User: A methionine sits in the middle of a helical face of my target, a DUF4398 domain-containing protein from Fibrobacter sp. How does my nanobody meet it?

Target: MRSSRHHLTLILAGTCILYLFSGCAKAPDQELAAAKAAFKAAQDAEADKYMVNNFQNVKKALEAAEAEITLQNGKFIGRNYAKAKQYIKSATDLATEITAEAPKAKEAMISQIKENLQLSKSMLKETAKEIKAASRSKGKKIIAEMKANLSAAESAAVQAAADFDAGNIQSASEKLGQVQRLIKKITDNLSSSGDNLM

Starting nanobody: QVQLQESGGGLVQAGGSLRLSCAASGNISSFFAMGWYRQAPGKEREFVASIIMRTITKYADSVKGRFTISRDNAKNTVYLQMNSLKPEDTAVYYCAVRQGWTQTGTTSADYWGQGTQVTVSS

Modelled complex:
């Protein structure tokens, strides 16, 4: 009678020898430190302000790398840092990319804000004219609401310009978003048929 | 989401006029920019004109004084009146919509029409 036990023994012995020669037992401490330095360089380039989503992805990749290193460090045998090295490489590559791109992203955001400050002045002026023209055909409550929103939009636009001049780029952008939403509310009221005499 | 249909293109002699129309499907707020771009054979698409609300207009320097953009918000339609046409105005004209805050100085838009051919013969 033939025994099948010989086949199982040969398979197990061959597999174990190949994994013992890998360098996977070393924690990638130098690579992690380099990735953290690249992350700091991205922050120094203001990528945390002008490339927020990509900056957060670098942070997440570093956190995943640290978690994987901690997991593998806790093993008595069979440590494998390949996954941690993949996270480290992804973090370093993305951090390097966004460090190079952040000055362009900042310049684009500044250019966008300058254009939107100019446009907001023109739109507020036309909106004021449209409210005045609508005062004969719209209800008193709707006109009062539109005037209140116009006043709030004008105030937000002044504050956005002041923030921009002070170098507060994100705050200026947020206030221009508020101006946009307030003007849209007014234009929606102007298109309302509730008090329309036309 | 938004679909744009251009009409009014054709063949015209130099010095003539055409009126392009672009009807938008769906709700287009007067707050959104509507505009016209053109592309001649072998050239990049270029800005022609845009309008926000009723009166906030911008024109390329090459068309100022000859072209007039206007908008009928009740019909969701934008028009380009093209007068004193020149052979250099020969192009495919595209209607475009931008959502959010920019007047155009670029070739980017959120929605594009299929284009209508304008040919100006000498």
């Amino acid at each position: 009678m033939r025994s099948s036990r010989h086949h199982l023994t040969l398979i197990l012995a061959g597999t174990c020898i190949l994994y013992l020669f890998s360098g996977c037992a070393k924690a990638p401490d130098q690579e992690l430190a380099a990735a953290k330095a690249a992350f700091k360089a991205a922050q120094d380039a203001e990528a945390d302000k002008y490339m927020v989503n990509n900056f957060q992805n670098v942070k997440k990749a570093l956190e995943a790398a640290e978690a994987e290193i901690t997991l593998q460090n806790g093993k008595f045998i069979g440590r494998n840092y390949a996954k941690a090295k993949q996270y480290i490489k992804s973090a370093t590559d993305l951090a390097t990319e966004i460090t190079a791109e952040a000055p362009k992203a900042k310049e684009a955001m500044i250019s966008q804000i300058k254009e939107n400050l100019q446009l907001s002045k023109s739109m507020l002026k036309e909106t004021a004219k449209e409210i005045k023209a609508a005062s004969r055909s719209k209800g008193k409550k709707i006109i009062a609401e539109m005037k209140a929103n116009l006043s709030a939009a004008e105030s937000a636009a002044v504050q956005a310009a002041a923030d921009f001049d002070a170098g507060n780029i994100q705050s200026a952008s947020e206030k221009l978003g508020q101006v946009q939403r307030l003007i849209k509310k007014i234009t929606d009221n102007l298109s309302s048929s509730g008090d329309n005499l036309m | 989401q938004v679909q744009l249909q251009e009409s009014g293109g054709g063949l015209v002699q130099a010095g003539g006029s055409l009126r392009l129309s672009c009807a938008a499907s769906g709700n287009i707020s007067s707050f959104f920019a509507m505009g016209w771009y053109r592309q001649a054979p072998g050239k990049e698409r270029e800005f022609v004109a845009s309008i926000i609300m009723r009166t906030i207009t911008k024109y390329a320097d090459s068309v100022k004084g000859r072209f007039t953009i206007s908008r009928d918000n009740a019909k969701n339609t934008v028009y380009l009146q093209m007068n004193s046409l020149k052979p250099e105005d020969t192009a495919v004209y595209y209607c475009a919509v931008r959502q959010g805050w920019t007047q155009t100085g670029t070739t980017s838009a959120d929605y594009w029409g299929q284009g209508t051919q304008v040919t100006v013969s000498s």

Advisor: That methionine, M123, touches all three binding loops: F31 in CDR1, I52, M53 and I56 in CDR2, and W101 in CDR3. Numbering is sequential along each chain; every residue discussed above 105 is the target's, and the rest are the nanobody's. All structures and binding effects here are computed predictions, not measurements.

User: What happens with T55R, G100F, W101F and T102R?

Advisor: This mutant ranks lower than the start. R55 trades hydrogen bonds to E126 for a salt bridge, and F100 reaches L119 and M123. But the nanobody shifts, F101 lacks the tryptophan's hydrogen bond to Q180, and R102 finds no lasting partner.

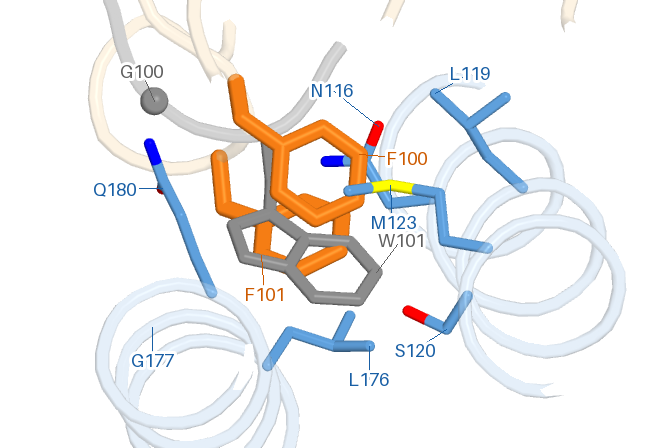
W101F and G100F near target M123 and Q180, with the old binder overlaid on the new pose; old side chains are gray, new ones orange and target residues blue. Each close-up shows one of several predicted models, with close polar atoms joined by dashes; the description keeps to bonds found in a majority of the models.

User: And G100D, W101F, T102Y and G105R?

Advisor: The mutant outperforms the start in silico and becomes the current lead. Where threonine only grazed the target, Y102 lies against N116, L119, M123, L176 and Q180 and hydrogen-bonds to S120. D100 and the F101 backbone bond to Q180. A ring with a polar tip plausibly suits this mixed surface, though no swap is isolated.

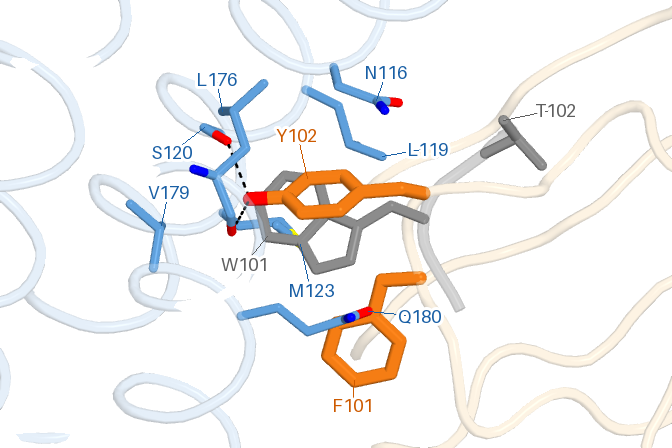
W101F and T102Y beside target N116, S120, M123 and L176.

User: What about F31L with F101L?

Advisor: The pair is predicted to be beneficial, making this the current lead. The pose moves: F31 lay on T187 and L190, whereas L31 rests on I183 and K184, and S30 gains hydrogen bonds to T187 and D188. L101 keeps the ring's contacts with M123 and Q180, although D100 loses its bond. Smaller hydrophobic side chains may let CDR1 settle better.

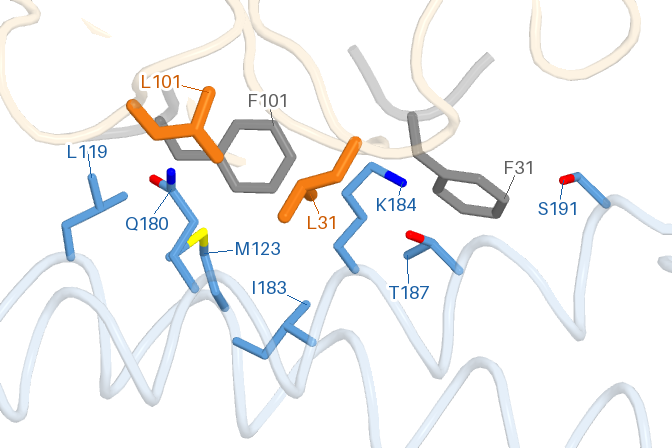
F101L and F31L near target M123, Q180, I183 and K184.

User: I56V with L101F?

Advisor: That mutant comes out behind in the prediction. V56 still touches S122 and M123, adding E126, and F101 keeps leucine's partners. The cost may lie in CDR1, where S30 lets go of T187 and D188.

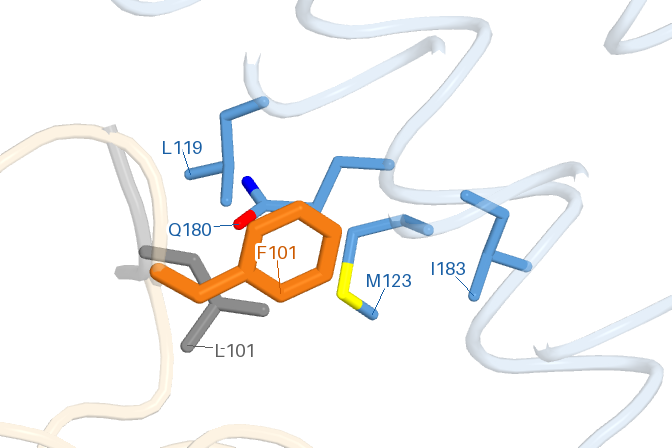
L101F beside target M123 and Q180.

User: L31I with M53G?

Advisor: It ranks far lower, and no reliable binding arrangement emerges. Glycine removes the side chain that covered M123, E126 and T127, while isoleucine branches closer to the backbone than the leucine that met I183 and K184. Either could disturb the fit.

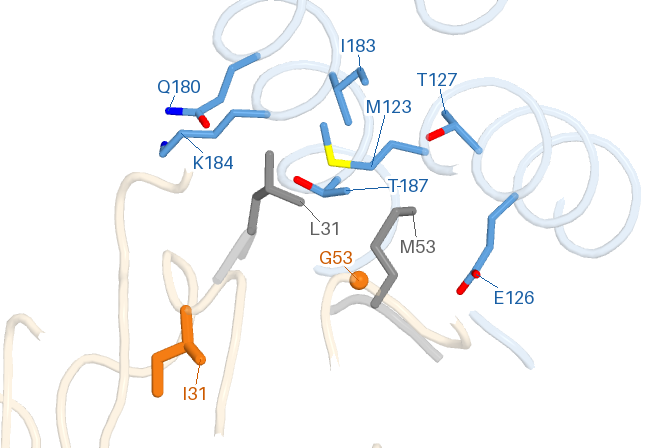
L31I and M53G overlaid on the earlier pose, near target M123, T127 and I183.

User: L101R with Y102R?

Advisor: These swaps are predicted to be strongly deleterious. The nanobody cannot be placed with confidence. Both original residues covered M123 and Q180, and burying two positive charges on this largely uncharged patch is probably costly.

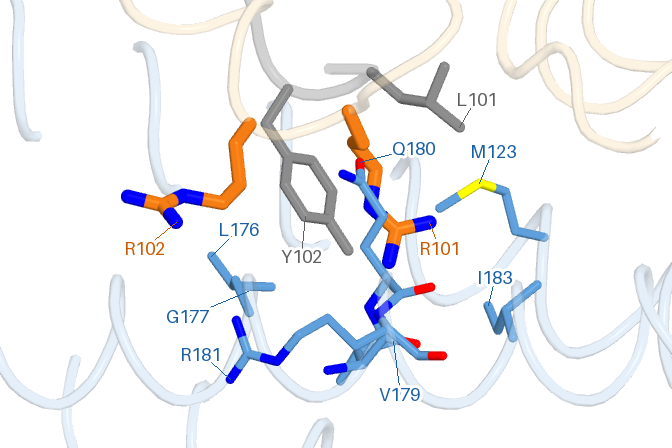
Y102R and L101R overlaid on the earlier pose, near target M123, L176 and Q180.

User: S30Y, R54N, D100G and L101I?

Advisor: By the score, this mutant is far inferior. In a shifted pose, Y30 leaves T187 and D188 for E130, and N54 loses arginine's salt bridge to that glutamate. I101 lacks the backbone bond to Q180, while position 100 stays marginal. CDR2 loosens elsewhere too, so several losses may add up.

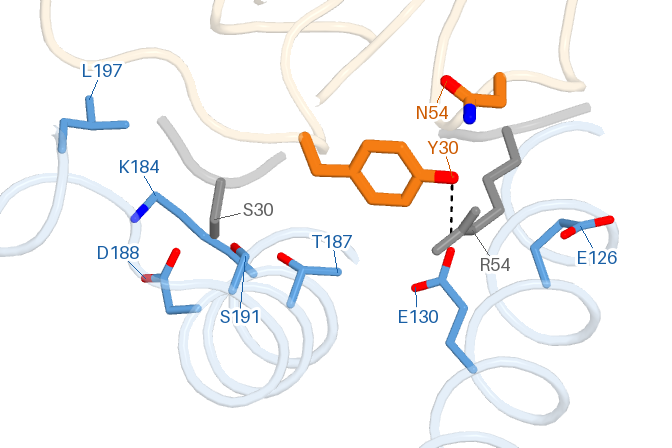
S30Y and R54N near target E126, E130 and T187.

User: L31I, M53G, I56V and L101F together?

Advisor: The combination underperforms badly in silico. F101 adds L119 and I183, and V56 keeps its partners, but the pose changes, I31 and S30 disengage, and G53 only brushes M123 and E126. Both mutants carrying L31I and M53G fall far behind, which casts suspicion on that pair.

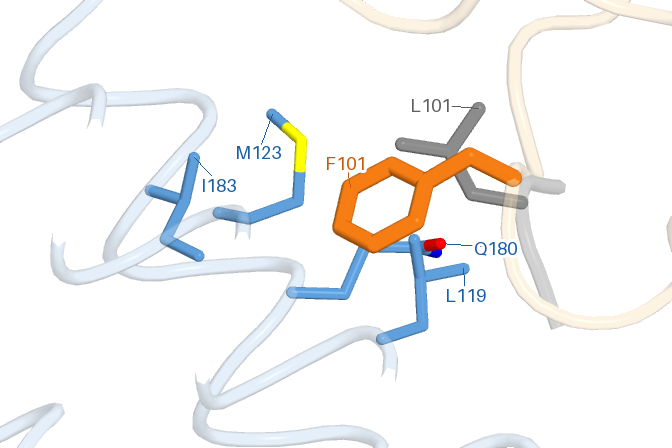
L101F among target L119, M123, Q180 and I183.

User: S29G, S30L, L31F and I52S?

Advisor: This one also ranks far lower, with no trustworthy placement. Leucine cannot make the side-chain hydrogen bonds of S30, and serine offers little of the hydrophobic surface that I52 laid on L119 and M123. Both are plausible causes, but neither is isolated.

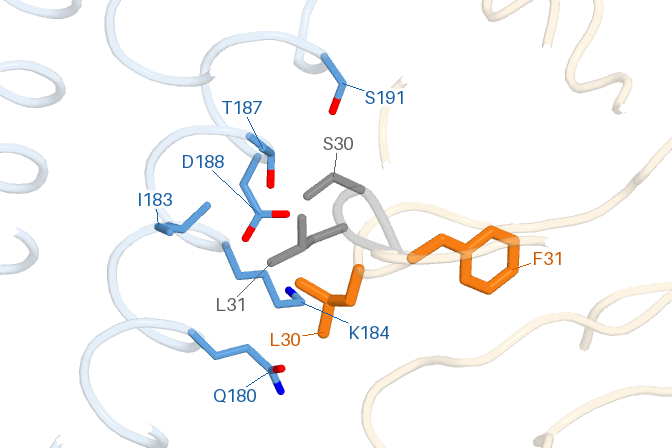
S30L and L31F overlaid on the earlier pose, near target I183, T187 and D188.

User: T55H with Y102V?

Advisor: The pair is predicted to be neutral, so the current lead stays. H55 keeps the backbone bond to E126 but not the side-chain one. V102 gives up L119, S120 and M123 while still touching N116, L176 and Q180. New contacts, including a salt bridge from K58 to E115, may compensate.

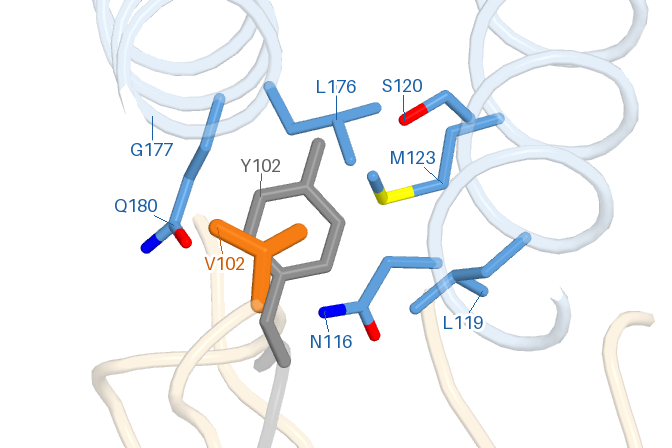
Y102V near target N116, L176 and Q180.

User: S30N, L31F, I52V and L101M?

Advisor: The prediction puts this mutant far behind. M101 extends to N116 and L176, but the nanobody moves. N30 bonds to K184 instead of T187 and D188, F31 leaves I183 and K184, and the shorter V52 misses M123. CDR2 also loses contacts with E126 and T127, which probably adds to the cost.

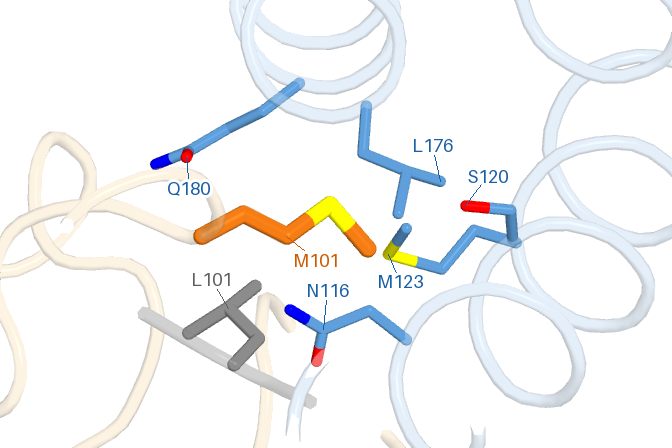
L101M near target N116, M123 and L176, with the old binder overlaid on the new pose.

User: S29I with R54Q?

Advisor: It is inferior by the score. I29, like serine, scarcely reaches K184. Q54 keeps the backbone bond to E126, but without a charge it loses the salt bridge to E130. S30 also detaches, so either loss could matter.

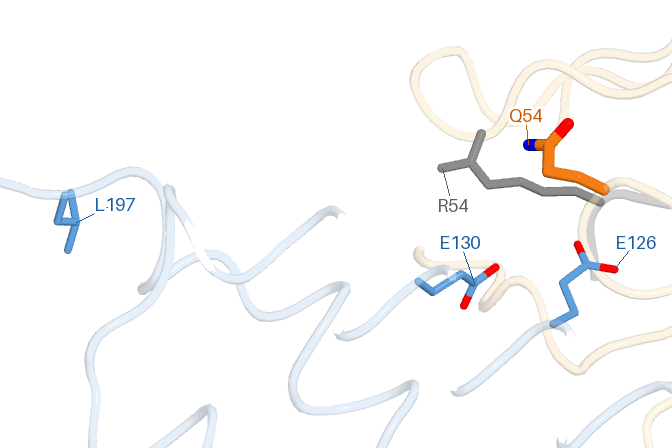
R54Q near target E126 and E130.

User: S29Y, L31P, I52L and Y102F?

Advisor: This mutant ranks lower. Y29 stays peripheral, L52 keeps its partners, and F102 retains its packing without the hydrogen bonds. In the altered pose, P31 trades I183 for T187 and S30 loses its bonds, perhaps because proline reshapes CDR1.

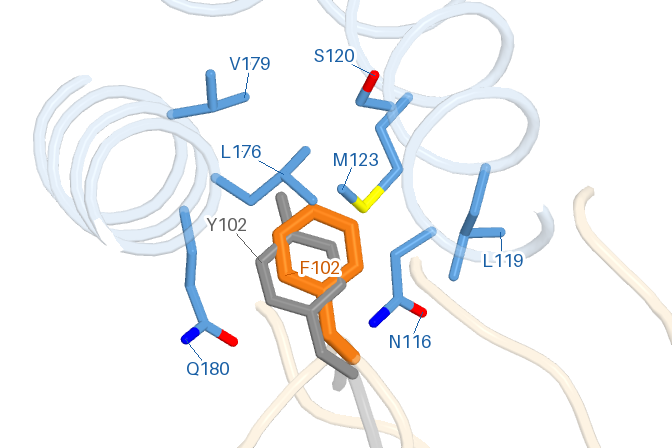
Y102F near target N116, S120 and L176.

User: S29D with R105F?

Advisor: The two come out level with the current lead in the prediction. D29 now leans on K184, while F105 loses arginine's salt bridge to E115. That bridge appears dispensable, unless the changes offset each other.

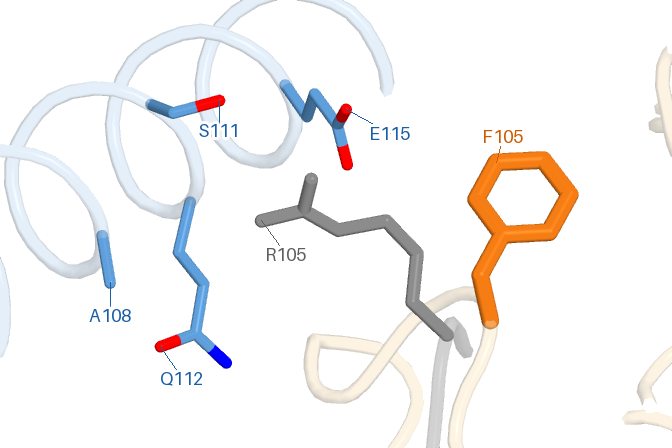
R105F near target Q112 and E115.

User: S29G, S30Y, D100S and R105D?

Advisor: The ranking is about unchanged. G29, S100 and D105 make no lasting contact, and Y30 replaces serine's hydrogen bonds with packing on E130 and T187. New links from K58 to E115 and Q99 to Q180 may help. The S30 bonds are thus not indispensable.

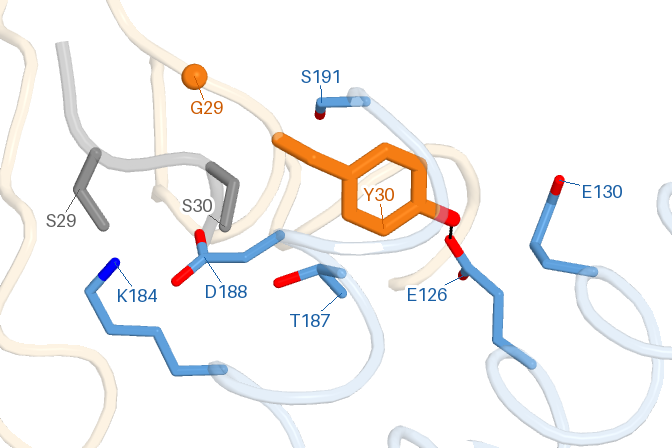
S30Y and S29G near target E130, K184 and T187.

User: I56L with L101F?

Advisor: The mutant underperforms in silico. L56 keeps S122 and M123, F101 adds L119, and K58 pairs with E115, so the contacts do not explain the drop.

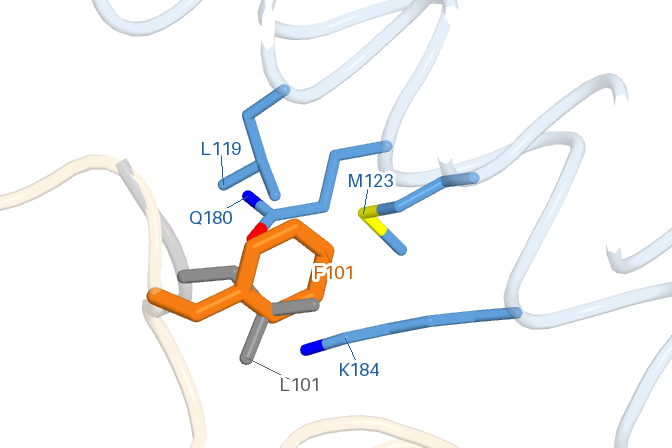
L101F near target L119, M123 and Q180.

User: S30N with I56L?

Advisor: These swaps are predicted to be deleterious. N30 leaves T187 and D188 and merely grazes S191. L56 keeps its partners, but I52 slips off M123 and L101 stops packing against Q180, suggesting a looser fit.

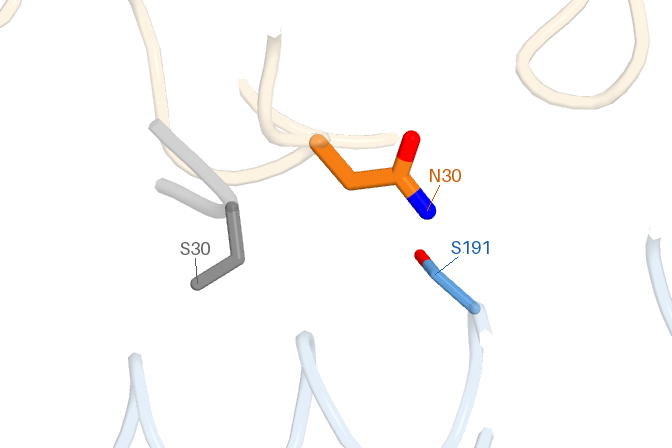
S30N near target S191, with the old binder overlaid on the new pose.

User: S29D with Y102F?

Advisor: It ranks about the same as the current lead. D29 again meets K184. Without the hydroxyl, F102 loses the bond to S120 but still covers the same patch, so that bond seems optional.

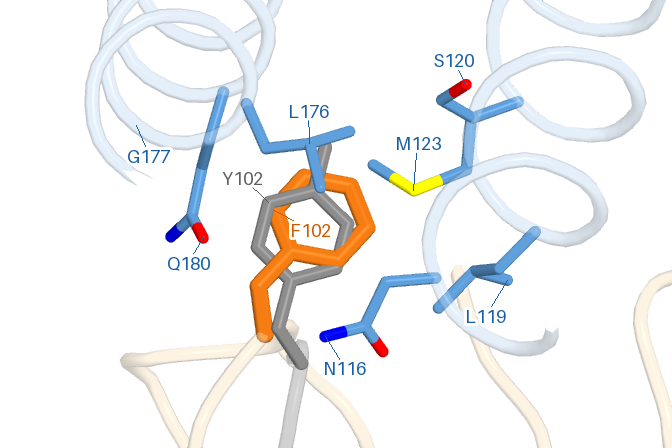
Y102F beside target N116, L119, S120 and M123.

User: Which design is best overall, and what does this target want?

Advisor: The best carries F31L, G100D, W101L, T102Y and G105R. It ranks far higher than the start, with moderate confidence in its predicted interface.

Final nanobody: QVQLQESGGGLVQAGGSLRLSCAASGNISSLFAMGWYRQAPGKEREFVASIIMRTITKYADSVKGRFTISRDNAKNTVYLQMNSLKPEDTAVYYCAVRQDLYQTRTTSADYWGQGTQVTVSS

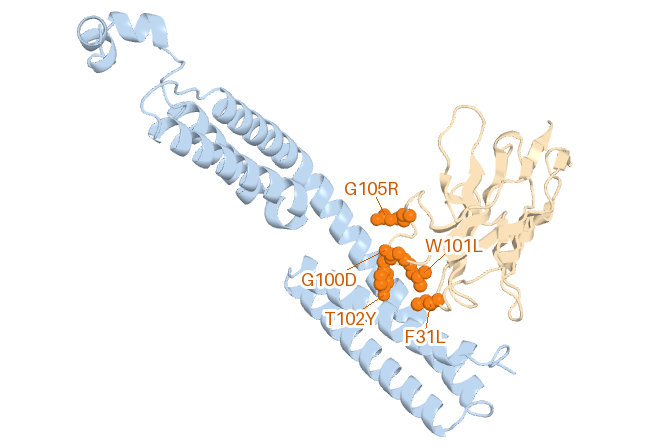
The final complex, with the target pale blue, the nanobody pale orange and the changed side chains as orange spheres.

The predictions favor hydrophobic cover around the target's M123, supplied by I52, M53, I56 and L101, with L31 against I183 and K184. Position 102 suits an uncharged residue against N116, L176 and Q180: tyrosine, or phenylalanine or valine in the combinations tried. Polar partners line the edges, with R54 on E130, the CDR2 backbone on E126, and S30 on T187 and D188. Positions 29, 100 and 105 look more tolerant.

They disfavor arginines at 101 and 102, shrinking 52 or 53, and replacing L31, R54 or I56. Because every mutant combines swaps, these preferences are inferences from combinations.